# Designing a minibinder against the ribosomal processing cysteine protease Prp

The target is the ribosomal processing cysteine protease Prp from Bacilli, or possibly one domain of it.

Target sequence: MIQVTVFQSDNQVTAFKLTGHAESGPYGYDLVCAGVSAVTFGAVNAIMKLCETDLDIDQGADGGYLAVKLPTNISSEKLEKIQWLVKGMIVSLETIEESYGEHIELKFS

Starting binder sequence: GLSASEIFALLMKPSLKEFFKGAEKGNAEEAKKKILEKMDKIAEENADDEDIKEAAEMAKELFNEQASFFIEILKELENQ

Backbone model:
């Protein structure tokens, strides 16, 4: 199971974390993992491109762990765009969860 | 009226559903192209509504990155 934790303060996302793996069977191909990776890294790439910023990204040595902290010391215009993009990522992950709820769970903290 | 961010969310969800359906049928590239064209058309047809225009432009940028990444993953899986 993939665990997604979204960290919030004052109705704004401050960080997010993904842990674990989707297990659809013993034989390898996992469309859920591919979809979750695409949705997540697509949002990371969009944020870095459109907001012209780097993100604080922590990937574990063994995989199955990703933590991203959103920047706090940037213009309000860029902060707004980041919030749009990360909330779009959350909607995208919820779309996957609706079809594959056995393999992914979103938690808000 | 709906805010720009609410319109943005309403664009993202059905776009991803349509894209994943196309990808399951082996048509990921075609689905990506058609969905991007729909978002361009929404922005063009609503150029005088800044909320709709902004929502469509932001949805296009996010969807393009997500769909492109997924297609690259699919290509890597085909090579295994």
């Amino acid at each position: 199971m993939i665990q997604v934790t979204v960290f919030q303060s004052d109705n704004q996302v401050t960080a997010f974390k993904l842990t674990g793996h989707a297990e659809s069977g013993p034989y390898g191909y996992d469309l859920v993992c591919a979809g979750v990776s695409a949705v997540t890294f697509g949002a990371v790439n969009a944020i870095m491109k459109l907001c012209e910023t780097d993100l604080d990204i922590d990937q574990g040595a063994d995989g199955g762990y990703l933590a991203v902290k959103l920047p706090t010391n940037i213009s309000s215009e860029k902060l707004e765009k980041i919030q749009w993009l990360v909330k779009g990522m959350i909607v995208s992950l919820e779309t996957i969860e609706e079809s594959y709820g056995e393999h992914i769970e979103l938690k808000f903290s | 009226g709906l805010s720009a961010s609410e319109i943005f969310a309403l664009l993202m969800k059905p776009s991803l559903k349509e894209f994943f359906k196309g990808a399951e049928k082996g048509n990921a590239e075609e689905a990506k192209k058609k969905i991007l064209e729909k978002m361009d058309k929404i922005a063009e047809e609503n150029a005088d509504d800044e909320d709709i225009k902004e929502a469509a432009e932001m949805a296009k940028e996010l969807f393009n990155e997500q769909a492109s990444f997924f297609i690259e993953i699919l290509k890597e899986l085909e090579n295994q």

All structures and binding outcomes here are computational predictions, not measurements.

## Around the target's W84 and L85

The first variant changes F to W at position 8 and K to R at position 13, both in binder helix 1. It is likely to bind less avidly than the starting design, which remains the incumbent, meaning the best design so far. W8 keeps the phenylalanine's contacts with target W84 and G88 and adds L85. R13 trades a salt bridge to target E98 for one to E94 and touches V91. However, binder S5 and E54 lose W84, and M58 loses L85, so the larger ring may be pushing its neighbors away.

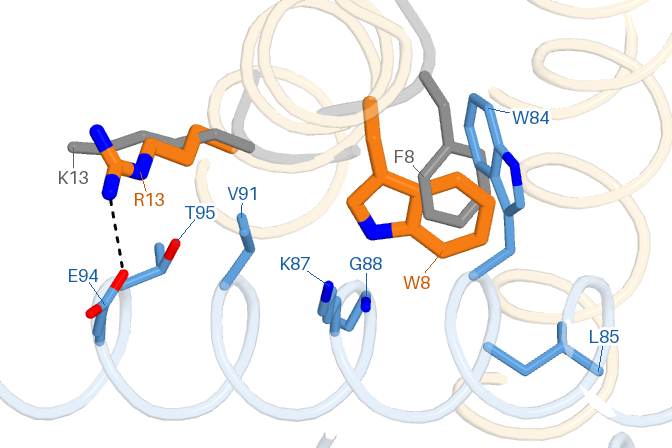
F to W at position 8 and K to R at position 13 near target W84, L85, G88, V91 and E94, with old side chains gray, new ones orange and target residues blue. Each close-up shows one of several predicted models, with close polar atoms joined by dashes; the text counts only contacts that most of the models share.

Next come A to L at position 55 and L to E at position 62, in binder helix 3. This variant is predicted to bind better and becomes the incumbent, so both mutations carry forward. Where alanine only grazes target W84, L55 rests against it, plausibly burying more of the indole. E62 keeps target A43 and L85 and exchanges G88 for A46, with no salt bridge to explain a benefit. Binder E54 also gains a salt bridge to target K81, although binder Q66 loses its hydrogen bond to target S92.

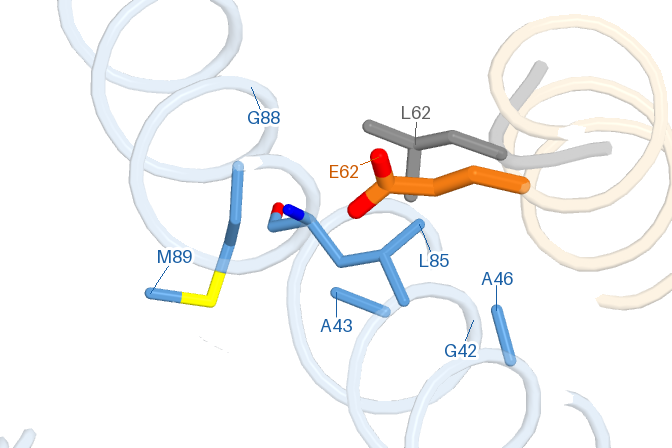
L to E at position 62 beside target A43, A46, L85 and G88.

## The middle of helix 3 and its neighbors

With E to D at position 62 and F to Y at position 69, predicted binding is far weaker than for the incumbent. The model finds no convincing placement for the binder, so there are no new contacts to inspect. Aspartate would hold its charge closer to the backbone, among the nonpolar target residues A43, A46 and L85. Tyrosine would add a hydroxyl to a ring lying against target A38 and F41. Either could be costly.

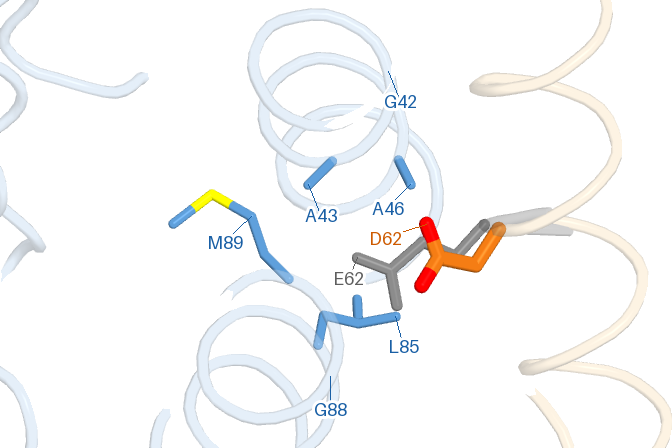
E to D at position 62 with target A43, A46 and L85.

With L to Y at position 16 and E to V at position 62, the binder's predicted hold loosens sharply, again without a reliable bound structure. In the incumbent, L16 sits against target S92, where a rigid ring may not fit. Valine is short and branches next to the backbone, so it suits a helix less well and may not span the space E62 fills.

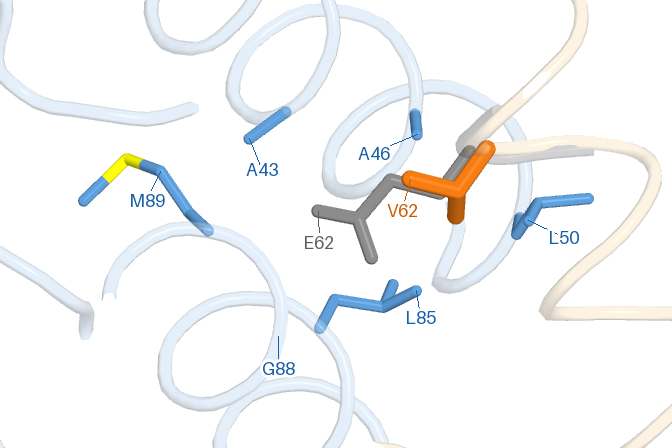
E to V at position 62 with target A43, A46, L50 and L85.

The variant with F to W at position 20 and E to P at position 65 is likely to bind far less avidly than the incumbent, and its placement is uncertain. Binder F20 normally nestles against target G35, V39 and I96, which may leave little room for an indole. E65 lies along target G42, N45 and A46. Proline there removes a backbone hydrogen bond donor and could bend helix 3.

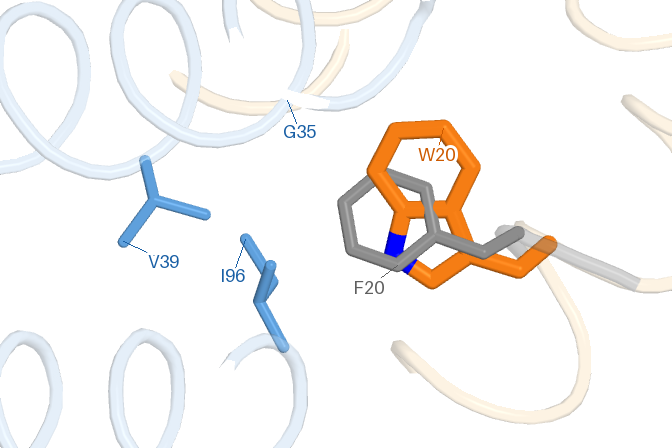
F to W at position 20 near target G35, V39 and I96, with the variant laid onto the earlier design's pose.

Changing F to L at position 8 and E to A at position 62 gives a variant predicted to bind much worse, with no dependable model of the complex. Both original side chains touch target L85, one from each binder helix. Shrinking them together probably leaves this hydrophobic patch poorly covered.

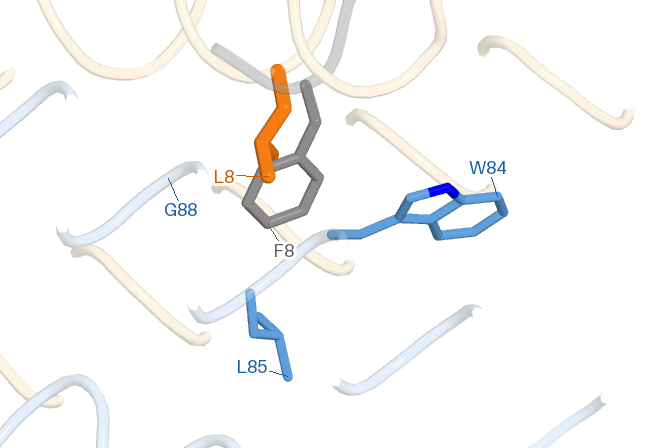
F to L at position 8 beside target W84, L85 and G88.

With F to M at position 8 and E to R at position 65, computed binding is far weaker than for the incumbent, and no trustworthy complex emerges. Methionine is hydrophobic but lacks the flat face that F8 presents to target W84 and G88. Arginine reverses the charge at position 65 near target K49, so repulsion may also contribute.

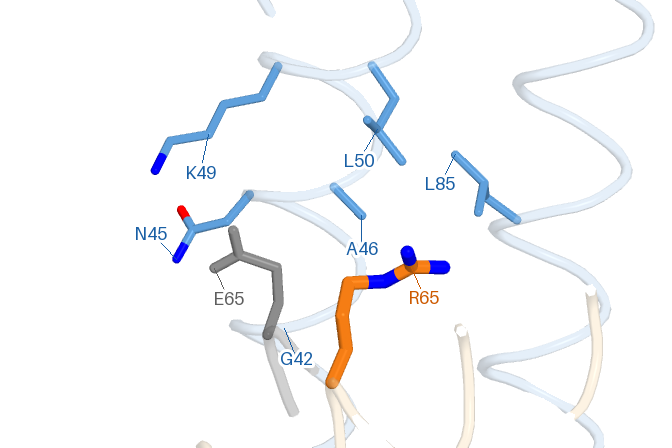
E to R at position 65 near target G42, N45, A46 and K49.

## The far end of helix 3 and the W84 patch

With P to E at position 14 and L to K at position 77, the predicted hold is essentially unchanged, and the incumbent stays. Neither proline nor glutamate at binder position 14 touches the target consistently. Lysine at position 77 gives up the leucine's contact with target Y29, which suggests that this peripheral contact contributes little.

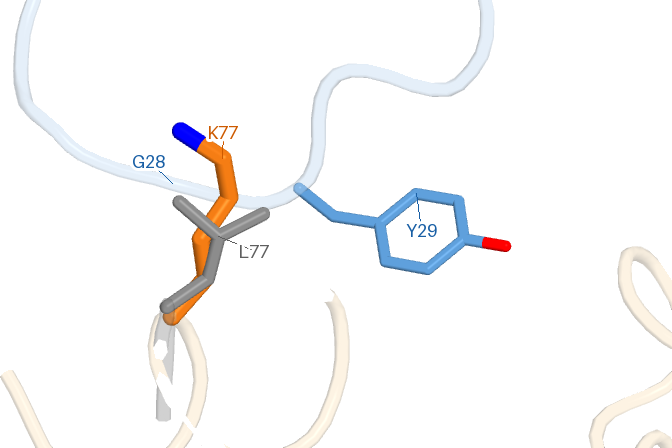
L to K at position 77 near target G28 and Y29.

The variant with E to M at position 62 and F to Q at position 70 is likely to bind far less avidly than the incumbent. M62 retains all the glutamate's partners and adds target G88. Q70 keeps target A34 and A38 but loses L31 and G35. That makes position 70 the likelier culprit: glycine and alanine leave a shallow, nonpolar surface on a helix, which a ring covers better than a polar amide does.

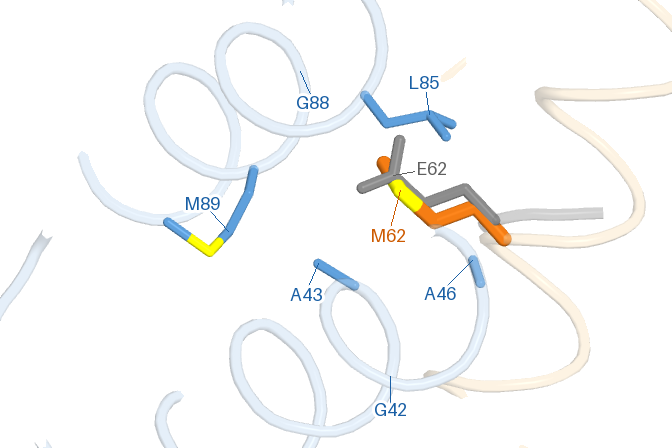
E to M at position 62 among target A43, A46, L85 and G88.

The variant with F to H at position 8 and L to S at position 55 is predicted to bind worse. H8 still touches target W84 and L85 but no longer reaches G88, and S55 has no lasting contact with the target. Both side chains are smaller and more polar than those they replace, so the likely cost is poorer hydrophobic burial around W84.

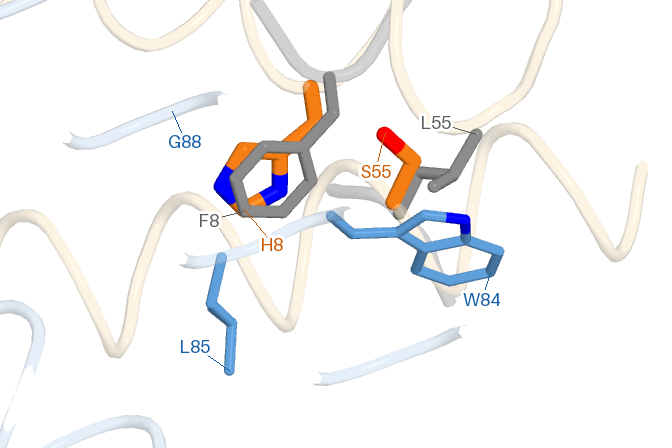
F to H at position 8 and L to S at position 55 around target W84, L85 and G88.

With E to R at position 54 and L to F at position 55, predicted binding is much weaker than for the incumbent. R54 gives up the salt bridge to target K81, pairs with target E80 instead and leans on W84. F55 contacts W84 just as leucine does, and binder K17 regains a salt bridge to target E98. The contacts alone do not explain so large a drop, though a positive charge near K81 or crowding at W84 might.

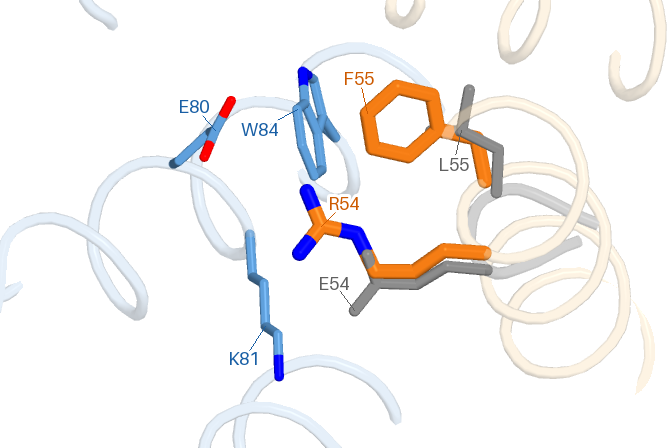
E to R at position 54 and L to F at position 55 beside target E80, K81 and W84.

With A to L at position 4 and F to Y at position 70, the modelled hold stays about the same, and neither mutation is kept. L4 touches target W84, as alanine already does. Y70 loses target L31 but still covers A34, G35 and A38. Unlike glutamine, it preserves the ring and the G35 contact, which may be what matters here.

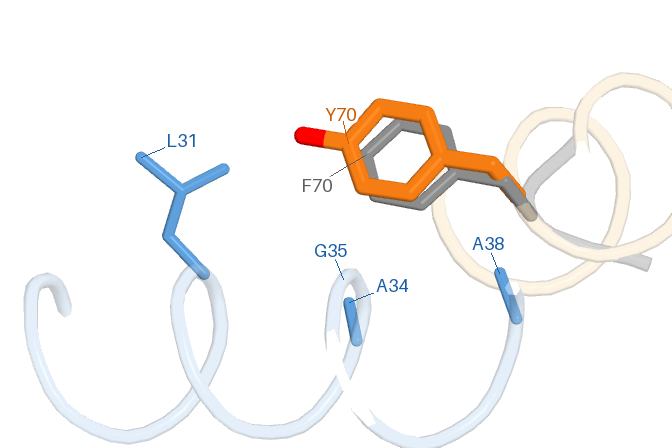
F to Y at position 70 against target L31, A34, G35 and A38.

The variant with F to Y at position 8 and L to I at position 77 is likely to bind about as well as the incumbent, which stays in place. Y8 reproduces the phenylalanine's contacts with target W84, L85 and G88, so the site appears to accept a hydroxyl on a ring of the same size. I77 lets go of target Y29, again with no apparent cost.

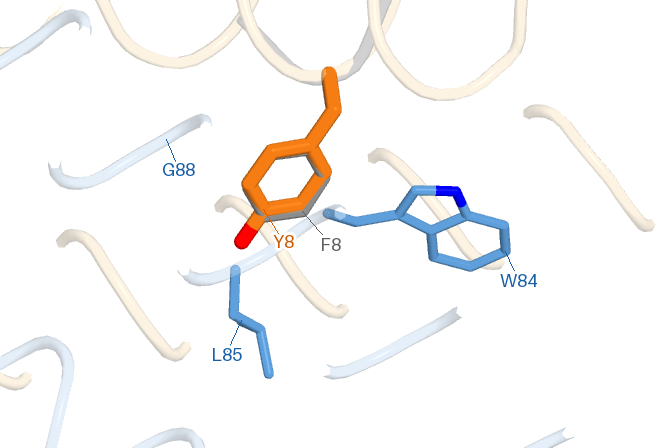
F to Y at position 8 against target W84, L85 and G88.

## Polar contacts along the rim

Changing E to N at position 24 and E to R at position 54 gives a variant predicted to bind far worse. The shorter N24 loses the hydrogen bond to target Y100, and R54 again abandons target K81 for E80 and W84. Both R54 variants fare very poorly, which suggests a preference for an acid at this position, although each carries another mutation that could be responsible.

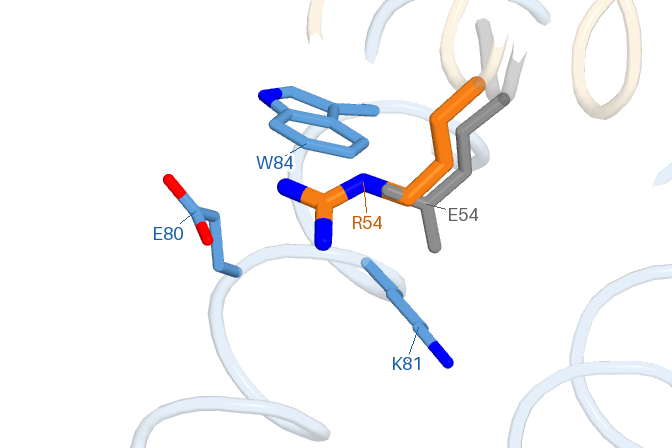
E to R at position 54 near target E80, K81 and W84.

With S to E at position 5 and L to M at position 16, predicted binding is stronger than for the incumbent, and both mutations carry forward. Serine only brushes target W84 and K87, whereas E5 lies along K87 and forms a salt bridge with it. M16 contacts target S92, as leucine does, and binder Q66 recovers its hydrogen bond to that serine. The new charge pair may help, as may methionine's flexibility around S92, but their effects cannot be separated.

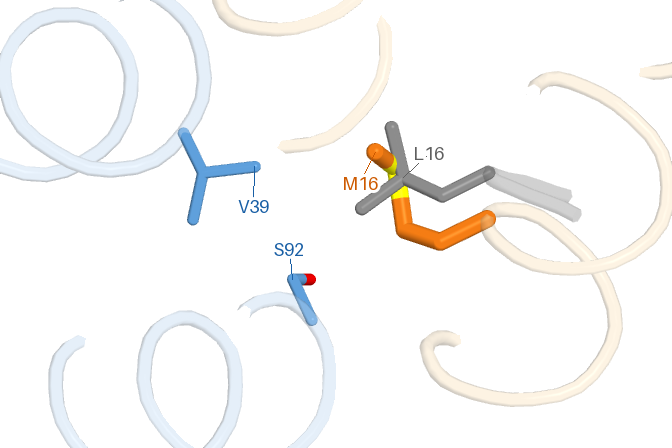
L to M at position 16 beside target V39 and S92.

## Along the target helix from A34 to A46

With L to S at position 55 and F to A at position 70, the predicted hold loosens greatly relative to the new incumbent. S55 does touch target W84 this time, though it has little surface to offer. A70 only skims target A38, giving up L31, A34 and G35. Binder F8 also loses target G88, and Q66 loses A38. As with glutamine, removing the ring at position 70 probably takes away an anchor.

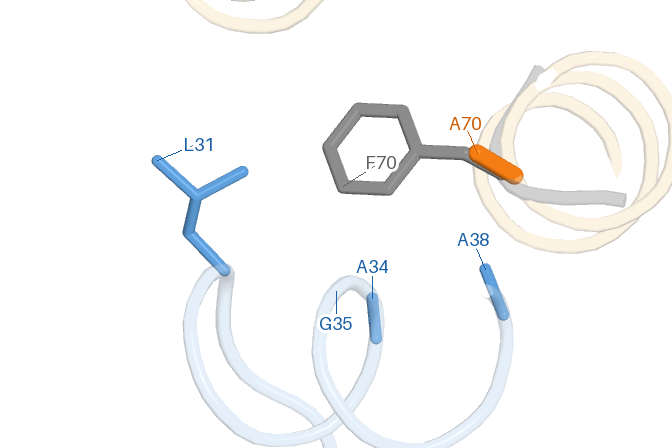
F to A at position 70 facing target L31, A34, G35 and A38.

The variant with E to L at position 62 and Q to T at position 66 is likely to bind about as well as the incumbent, and it is not adopted. L62 contacts target A43, L85 and G88. T66 keeps target A38 and V39 but loses G42, along with the hydrogen bonds to the V39 backbone and S92. Either those bonds add little or leucine compensates for them. Position 62 apparently needs no charge, which hints that L55 drives the earlier gain.

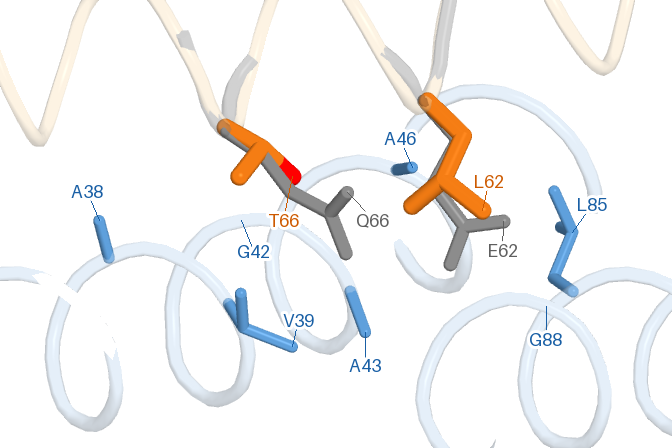
E to L at position 62 and Q to T at position 66 along target A38, V39, G42, A43 and L85.

The variant with F to P at position 8 and L to F at position 77 is predicted to bind much worse. P8 makes only glancing contact with target W84, G88 and V91, and binder E5 loses its hold on target K87. F77 hardly reaches target D30, which the incumbent's leucine touches. Since position 77 tolerates other changes, proline is the likelier cause, removing the aromatic ring and perhaps distorting helix 1.

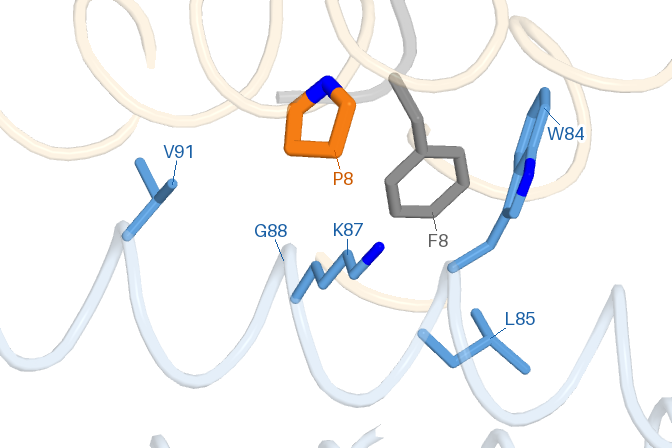
F to P at position 8 near target W84, L85, K87, G88 and V91.

With F to L at position 69 and I to E at position 73, predicted binding is stronger than for the incumbent, and both mutations are kept. L69 retains target A38 and F41, and E73 retains A34, so the direct contacts do not explain the gain. A smaller residue at position 69 may let the helix settle, since binder E62 gains target G88 and E65 regains N45. Binder E5 still touches target K87 but loses the salt bridge, so that pairing seems dispensable.

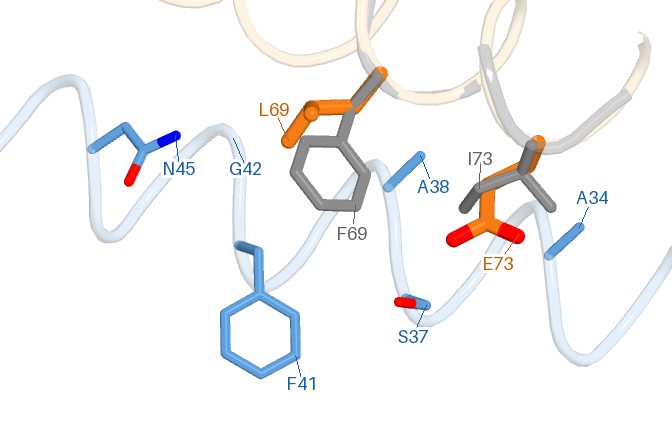
F to L at position 69 and I to E at position 73 beside target A34, A38 and F41.

## What this target wants from a binder

That last variant is the best design overall. It has a confidently modelled interface and is predicted to bind far better than the starting design, from which it differs by carrying E5, M16, L55, E62, L69 and E73.

Final binder sequence: GLSAEEIFALLMKPSMKEFFKGAEKGNAEEAKKKILEKMDKIAEENADDEDIKELAEMAKEEFNEQASLFIEELKELENQ

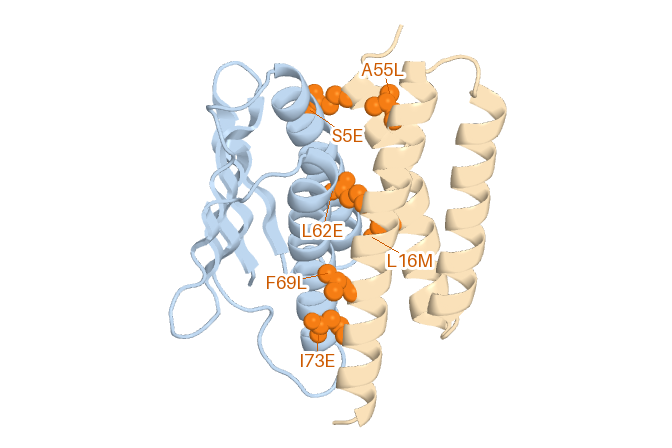
The whole final complex, with the target pale blue, the binder pale orange and side chains that differ from the start as orange spheres.

Every variant pairs its mutations, so preferences at single positions are inferences. The predictions favor phenylalanine or tyrosine at binder position 8, against target W84, L85 and G88, and again at position 70, over target A34, G35 and A38. They favor leucine at position 55 against target W84, glutamate or leucine at position 62 between target A43 and L85, methionine at position 16 by target S92, and leucine at position 69 by target F41. Binder F20 and M58 supply further hydrophobic contact in the best design.

Around the rim, the predictions favor binder glutamates at position 54 near target K81, position 5 near K87, position 24 near Y100, position 65 near N45 and position 73 near A34. Binder positions 4, 14 and 77 look permissive.

The predictions argue against proline at binder positions 8 and 65, arginine at 54 and 65, serine at 55, and short side chains such as alanine, valine or aspartate at 62. They also disfavor extra ring bulk at 8 and, most consistently, loss of the six-membered aromatic ring at 8 or 70.